# Substitutions in a nanobody directed at an isochorismatase-like domain-containing protein

The target is an isochorismatase-like domain-containing protein.

Target sequence: MKKQALVIIDIQNDITKNYKEIIGNINKAIAWAVGSNIHVIYIKHNNLSAGTRTFKPGTPGTELVSDMDIVSRNIFTKSKGNALTSEAFADFIKKNEICEFFIAGADAIACVKSTCYNMAKSGYTVHVLSDCITSYDKRKIDEMLQYYESKGCSVEKLSEIIGSTINPEC

Starting nanobody (VHH), numbered sequentially along the chain: EVQLVESGGGLVQPGRSLTLSCAASGFTISDRLMGWYRQAPGKQRELVAAIRSEDIIYADSVKGRFTISRDNAKNSIYLQMNSLRPEDTALYYCAALDKEEYGFYWGQGTQVTVSS

Predicted starting complex, target first:
């Protein structure tokens, strides 16, 4: 039974031009997760706020980017920063008894931050893949890596994980 | 029917080279995520190398020694393994992304044994 997941947050068409530098690394993480028998999970943000133009439900802007490998049907939507607010994602976590997360995606100061904090607070083991996350404000990334560690997350480069053995126990 | 057939495994001494081949049938490999994975006894399967279009990744343990390549005309991928070490001993699998069902097709594997 797979008890670990690679969670890729908000890599969608409306933000692709600002996050293109990490998509290649995310695809490497996906290939690693497949070989390691780890769930691959895609989180889509749907912006429900009136008057905004990005991430609107039902528009091409909300679709996952075509340059990213899609290797599973585990695609869950959220409308808030914390991905755990997605009932479908939360149900999937419970059903599969997932205990350990590897986090990729964007934005490091927003949805990634909120999701990592709440996962750690809920007792999950959280690994933030430092070369698989980014921000509109690249200057904030080092601060965020320290923030994640201060909240109990591990921060690791993908290269540090690819050769390692995954412990199936929680 | 989709098939991936690996070949080229064998017993070799440390420091020697082998070339693995994976012939695909039932689909075209050209823009598809494909890779080599390996599993040693008592260990989990691990990524060795993957290729998608122009993007190539290697596990750190094989970087600089192994080279993945693709030949679209032969519908095949290859793994050139140089400077082989005992820790490279494993069953090597070819894999391809199933774009229709969101999973991977797997070959049956070819054994590579590196021993004195």
């Amino acid at each position: 039974m797979k008890k670990q997941a690679l969670v890729i947050i908000d890599i969608q068409n409306d933000i692709t031009k600002n996050y293109k530098e990490i998509i290649g690394n995310i695809n490497k993480a996906i290939a690693w997760a497949v070989g390691s028998n780890i769930h691959v999970i895609y989180i889509k943000h749907n912006n429900l706020s009136a008057g905004t133009r990005t991430f609107k439900p039902g528009t091409p802007g909300t679709e996952l980017v075509s340059d990213m490998d899609i290797v599973s049907r585990n695609i869950f939507t959220k409308s808030k920063g914390n991905a755990l607010t997605s009932e479908a994602f939360a149900d999937f976590i419970k059903k599969n008894e997932i205990c350990e997360f590897f986090i990729a995606g964007a934005d490091a100061i927003a949805c990634v931050k909120s999701t990592c904090y709440n996962m750690a607070k809920s007792g999950y083991t959280v690994h933030v893949l430092s070369d698989c996350i980014t921000s509109y404000d690249k200057r904030k990334i080092d601060e965020m890596l320290q923030y994640y560690e201060s909240k109990g997350c591990s921060v690791e480069k993908l290269s540090e994980i690819i050769g390692s053995t995954i412990n199936p126990e929680c | 029917e989709v098939q991936l057939v690996e070949s080229g495994g064998g017993l070799v001494q440390p420091g020697r080279s082998l070339t693995l081949s994976c012939a695909a049938s039932g689909f075209t490999i050209s823009d598809r995520l494909m890779g080599w994975y390996r599993q040693a006894p008592g260990k989990q399967r691990e990524l060795v190398a993957a290729i998608r279009s122009e993007d190539i990744i290697y596990a750190d343990s094989v970087k600089g020694r192994f080279t993945i390549s693709r030949d679209n005309a032969k519908n095949s991928i290859y793994l050139q393994m140089n400077s082989l070490r005992p820790e490279d001993t494993a069953l090597y699998y070819c894999a391809a992304l199933d774009k229709e069902e969101y999973g991977f097709y797997w070959g049956q594997g070819t054994q590579v044994t590196v021993s004195s």

Every structure and outcome below reflects how a predictive model sees the interface, and none comes from a laboratory measurement.

## 1. L97N

Leu97, in the binder's CDR3, rests against target Val71. With L97N, the nanobody is a far better predicted binder. Asn97 hydrogen-bonds to the backbone of target Ile70, which suggests that this loop offers a polar partner that leucine cannot satisfy. Elsewhere, binder Leu33, Arg52 and Ile57 gain packing against target Ala31, Asp69 and Ile162, respectively, while contacts with target Ser66 and Ile166 loosen. This mutant becomes the parent sequence.

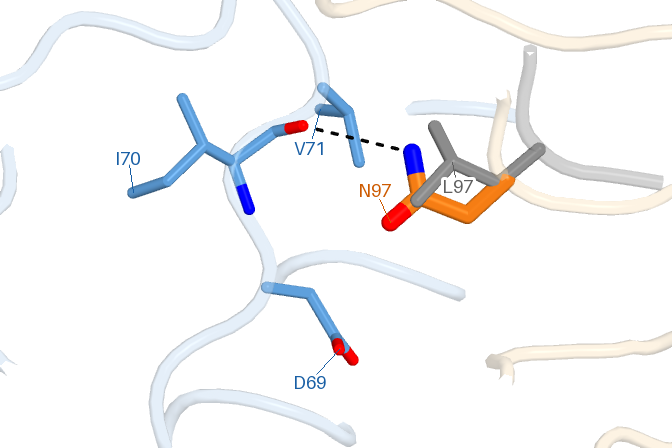
L97N, with the old side chain in gray, the new one in orange, and target Asp69, Ile70 and Val71 in blue. The close-ups each come from a single predicted structure, whose polar contacts are dashed; the text goes by what most predictions agree on, which may be fewer bonds.

## 2. Y102Q

Y102Q replaces a CDR3 tyrosine that lies across target Ile70, Ser72 and Arg73 and shares a main-chain hydrogen bond with Ser72. Predicted binding is essentially unchanged. Gln102 keeps all of this except the packing on Arg73, which gains a hydrogen bond from the backbone of binder Glu101. The aromatic ring appears dispensable, but the parent sequence stays as it is.

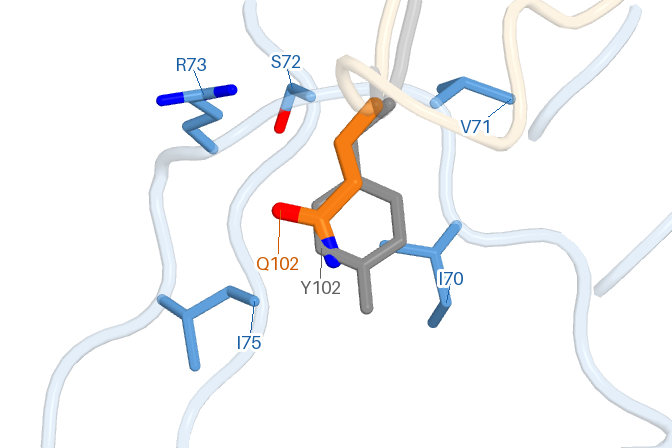
Y102Q beside target residues Ile70 to Arg73 and Ile75.

## 3. R52H

Arg52 in CDR2 packs and forms a salt bridge with target Asp69, and also hydrogen-bonds to the backbone of target Asp67. By the model, the R52H mutant is about as likely to bind as the parent sequence. His52 stays against Asp69 and hydrogen-bonds to both it and target Asn27, plausibly offsetting the lost charge pair. Arginine is retained.

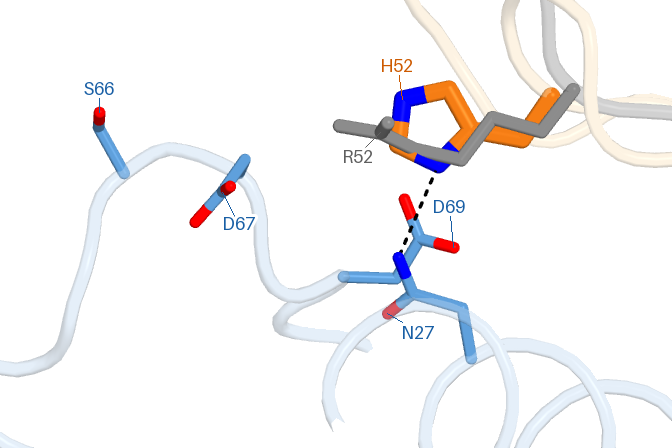
R52H with target Asn27, Ser66, Asp67 and Asp69.

## 4. L33A

L33A shortens a CDR1 leucine that sits against target Ala31 and Asp69. The substitution is predicted to diminish binding. Ala33 only grazes Asp69, and binder Arg52 also loses its packing on that residue. A methyl group is probably too small to fill this space, and Leu33 stays.

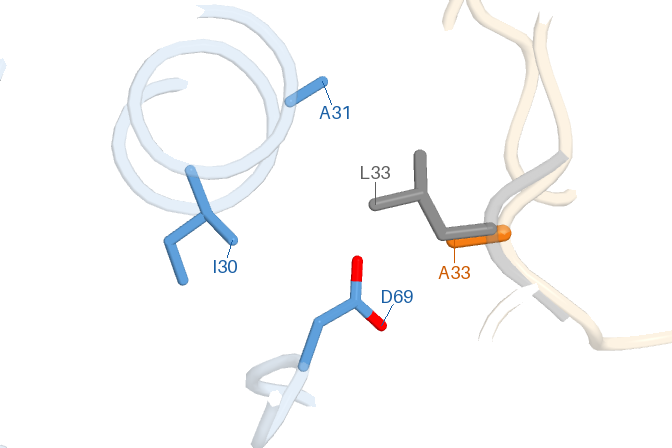
L33A with target Ile30, Ala31 and Asp69.

## 5. A50W

Ala50 in CDR2 makes only glancing contact with target Ala31, and A50W puts a large indole in its place. The mutant is neither a better nor a poorer predicted binder. Trp50 presses on target Ala31 and Val34 and hydrogen-bonds to Asp69, and framework Gln44 and Arg45 add contacts. However, binder Leu33, Leu47 and Ile57 let go of target Ala31, Trp32 and Ile162, respectively. Gains and losses seem to cancel, and the substitution is not adopted.

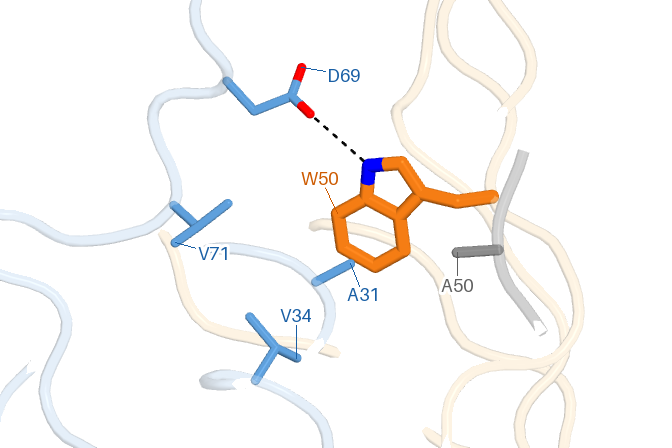
A50W with target Ala31, Val34, Asp69 and Val71.

## 6. Y102E

Y102E places an acid where the CDR3 tyrosine covers target Ile70, Ser72 and Arg73. This mutant is far less likely to bind, by the model, and is set aside. Glu102 keeps the same packing partners and the main-chain bond to Ser72, so the contacts do not explain the result. One possibility is the cost of partly burying a carboxylate next to the binder's own Glu100 and Glu101, since neutral glutamine is tolerated.

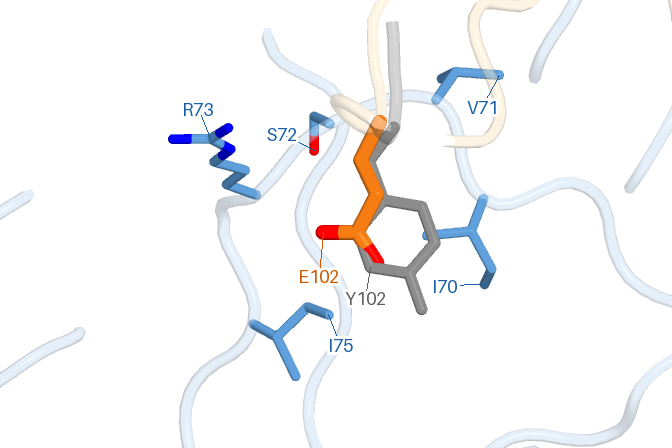
Y102E beside target residues Ile70 to Arg73 and Ile75.

## 7. D55L

Asp55 in CDR2 lies just within reach of target Gly24 and Lys28. D55L gives a poorer predicted binder, even though Leu55 now packs against both helix residues. The added contact may not repay the loss of a loose attraction between aspartate and lysine, or the exposure of a nonpolar group to water. The parent sequence keeps Asp55.

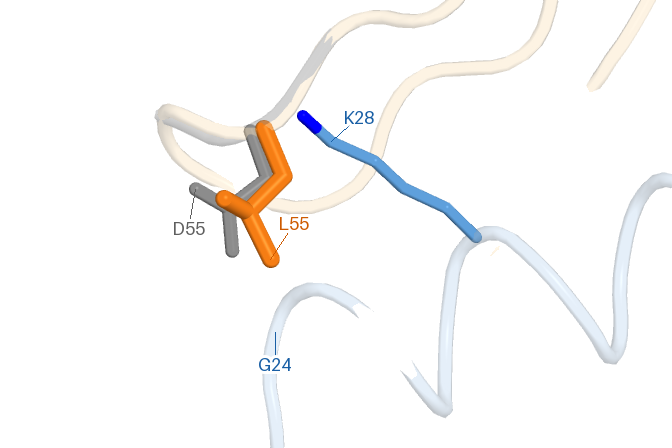
D55L with target Gly24 and Lys28.

## 8. N97Y

N97Y puts an aromatic ring in place of the CDR3 asparagine that bonds to the backbone of target Ile70. It is predicted to diminish binding sharply. The model cannot place this mutant on the target with confidence, so no new contacts can be assigned. Tyrosine may be too bulky for a site that suits a short amide, and Asn97 remains.

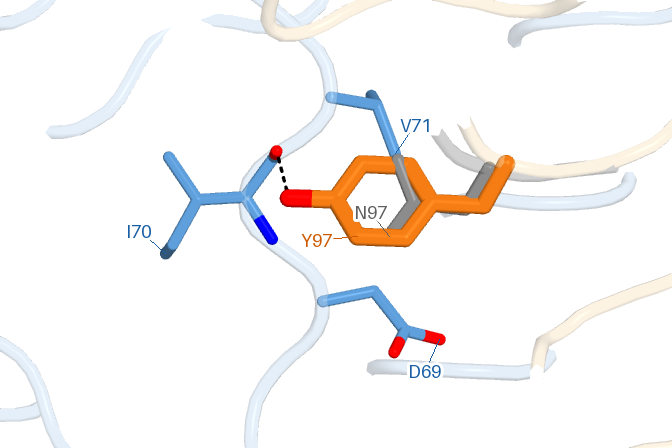
N97Y with target Asp69, Ile70 and Val71.

## 9. L33I

Binder Leu33, in contact with target Ala31 and Asp69, is exchanged for its isomer in L33I. The result is a much poorer predicted binder, which is not carried forward. Ile33 holds only Asp69, and CDR3 loses the hydrogen bonds from Asn97 to target Ile70 and from Tyr102 to target Ser72. Branching next to the backbone may change how the nanobody seats, with effects that reach beyond CDR1.

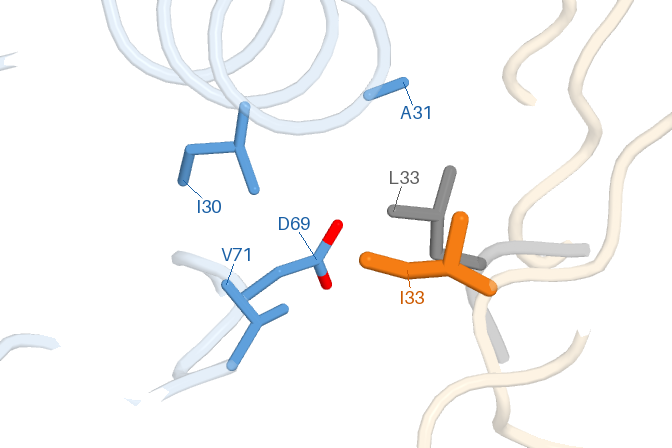
L33I with target Ile30, Ala31, Asp69 and Val71.

## 10. Y102M

Y102M substitutes a flexible thioether for the CDR3 ring that spans target Ile70, Ser72 and Arg73. The likelihood of binding, by the model, hardly moves. Met102 reproduces the packing and the main-chain bond, and the backbone of binder Glu101 gains a hydrogen bond to target Arg73. As with glutamine, a long uncharged side chain seems sufficient. Tyr102 stays in the parent sequence.

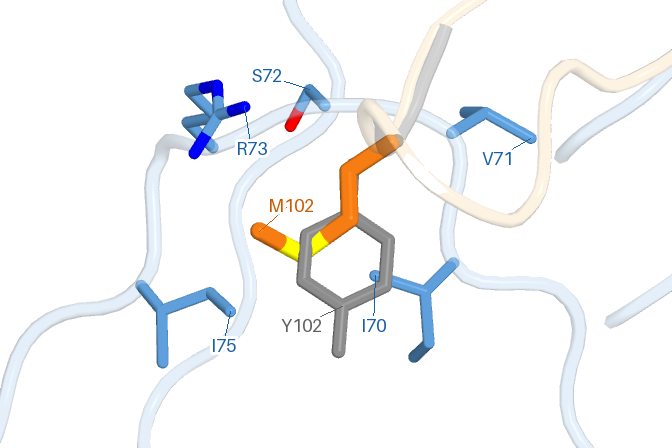
Y102M beside target residues Ile70 to Arg73 and Ile75.

## 11. G103A

Gly103 in CDR3 brushes target Val71, and G103A adds a methyl group to it. This substitution is predicted to boost binding. Ala103 itself only skims target Ile70 and Val71, but its neighbour Tyr102 now reaches target Ile75. Because alanine allows fewer backbone conformations than glycine, it may steady the loop in a shape that fits. G103A joins L97N in the parent sequence.

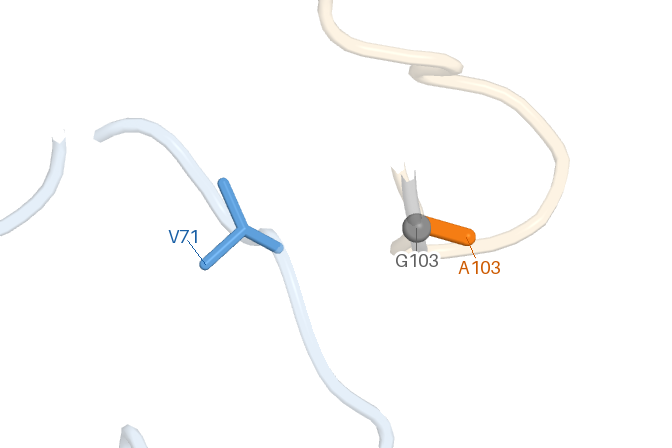
G103A with target Val71.

## 12. Y102G

Y102G removes the binder side chain that now contacts target Ile70, Ser72, Arg73 and Ile75. By the model, the mutant is less likely to bind. Gly102 retains only the main-chain bond to Ser72, and new packing by binder Arg52 on target Asp67 and by Asn97 on target Val71 apparently does not compensate. Lost surface contact and a more flexible loop could both contribute. The parent sequence is unchanged.

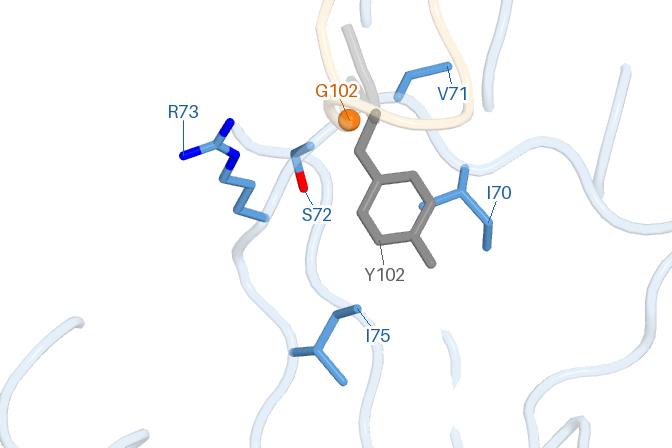
Y102G beside target residues Ile70 to Arg73 and Ile75.

## 13. I57V

Ile57 in CDR2 leans on target Lys28 and Ile162, and I57V trims it by a carbon. The mutant is a better predicted binder and becomes the parent sequence. Val57 keeps Lys28 and gives up Ile162, so the contacts offer no clear reason for the gain. The smaller side chain may simply fit with less strain.

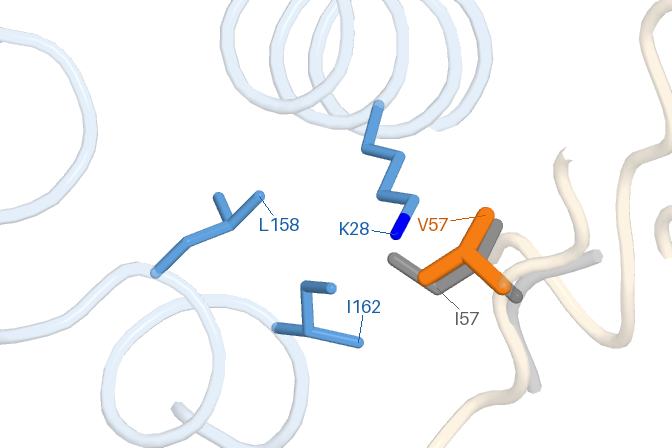
I57V with target Lys28, Leu158 and Ile162.

## 14. N97L

N97L returns the starting leucine to CDR3, where asparagine bonds to the backbone of target Ile70. Binding becomes far less likely, by the model. Leu97 packs against target Asp69 and Val71, but its side chain cannot form the hydrogen bond. Binder Leu47 also gains contact with target Ala31, while Arg52 leaves target Asn27. The reversal supports the inference from the first mutant that this site favors a polar group, and Asn97 is kept.

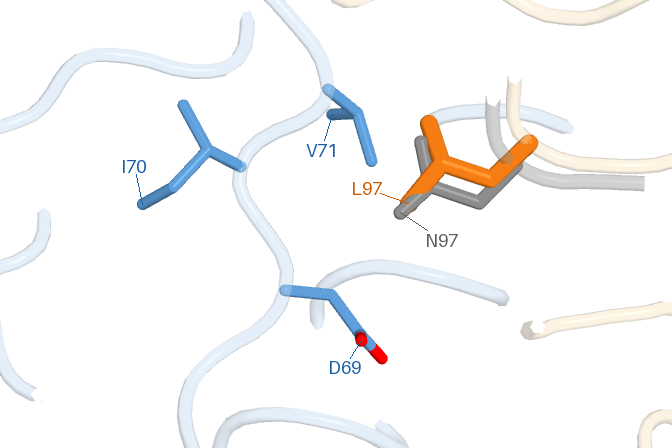
N97L with target Asp69, Ile70 and Val71.

## 15. V57E

Binder Val57 rests on target Lys28, and V57E brings a negative charge to that position. The substitution is predicted to diminish binding. Glu57 still lies against the lysine but forms no salt bridge, and the nanobody shifts on the target. Framework Gln44 and Arg45 gain contacts, whereas binder Leu33, Leu47 and Arg52 lose target Ala31, Trp32 and Asn27, respectively. A compact nonpolar residue probably preserves the seating better, so Val57 remains.

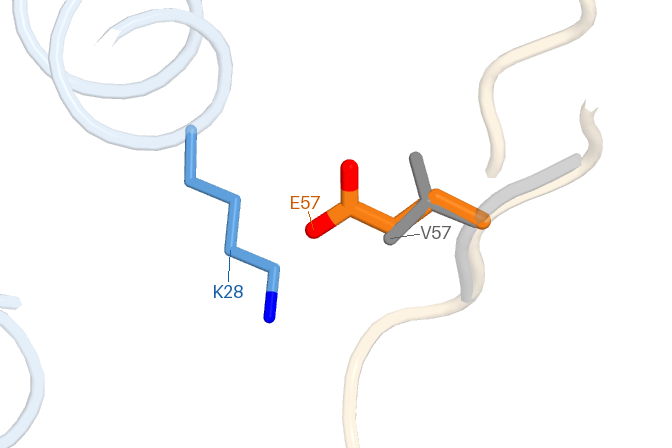
V57E with target Lys28, the previous binder superimposed on the new pose.

## 16. R32S

Arg32 in CDR1 has no stable contact with the target, and R32S replaces it with a small polar residue. The mutant is more likely to bind, by the model, and is carried forward. Ser32 touches target Asp69 only lightly. However, adjacent Leu33 gains packing on target Ile30 and a hydrogen bond from its backbone to Asp69, and framework Gln44 bonds to the backbone of target Ile166. Removing a long, unengaged side chain may let CDR1 settle closer.

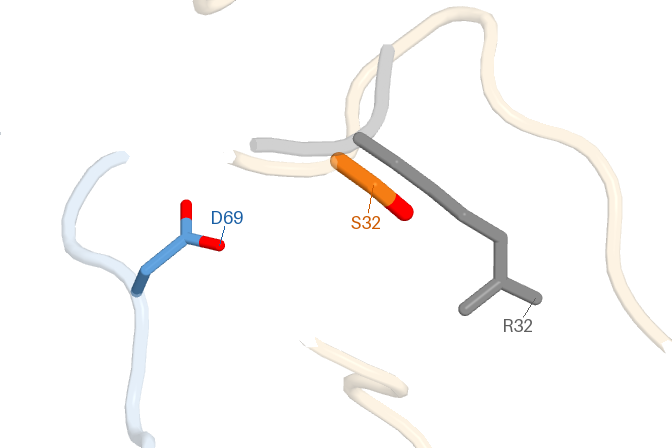
R32S with target Asp69.

## Final design and what the predictions favor

The best design overall is R32S+I57V+L97N+G103A. It is a far better predicted binder than the starting nanobody, and its interface is modelled with confidence.

Final sequence: EVQLVESGGGLVQPGRSLTLSCAASGFTISDSLMGWYRQAPGKQRELVAAIRSEDIVYADSVKGRFTISRDNAKNSIYLQMNSLRPEDTALYYCAANDKEEYAFYWGQGTQVTVSS

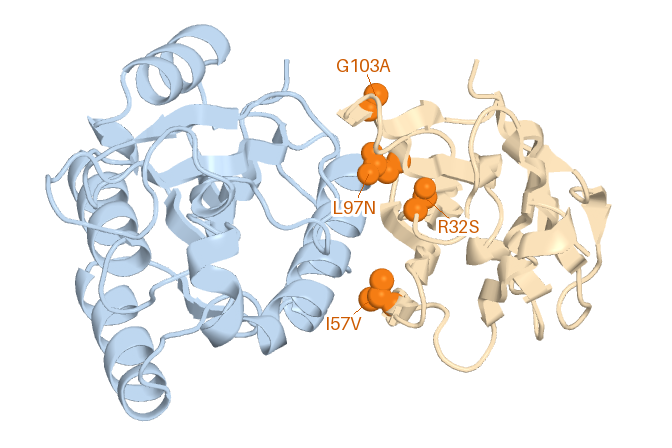
The final complex, with the target in pale blue, the binder in pale orange and the side chains that differ from the start as orange spheres.

The predictions favor a binder that hydrogen-bonds along the target loop from Asp67 to Arg73 while covering the helix from Asn27 to Gly35. On the loop, binder Asn97 bonds to target Asp69 and the Ile70 backbone, and Tyr102 pairs its main chain with target Ser72. Binder Arg52 and Glu101 form salt bridges with target Asp69 and Arg73, respectively. The helix is met by framework Tyr37, Arg45, Leu47 and Trp106 and by CDR3 Phe104, none of which is varied here.

Two binder positions appear especially selective. Position 97 favors a short amide over leucine or tyrosine, and position 33, which bridges helix and loop, favors leucine over alanine or isoleucine. Position 102 accepts a sizeable uncharged side chain, whether tyrosine, glutamine or methionine, and position 52 accepts arginine or histidine as a partner for target Asp69. Small residues are preferred around these anchors: serine at 32, valine at 57 and alanine at 103.

The predictions argue against glutamate at 57 or 102, even with a basic target residue nearby, and against glycine at 102. They also give no reward for extra packing alone, since tryptophan at 50 leaves predicted binding unchanged and leucine at 55 diminishes it.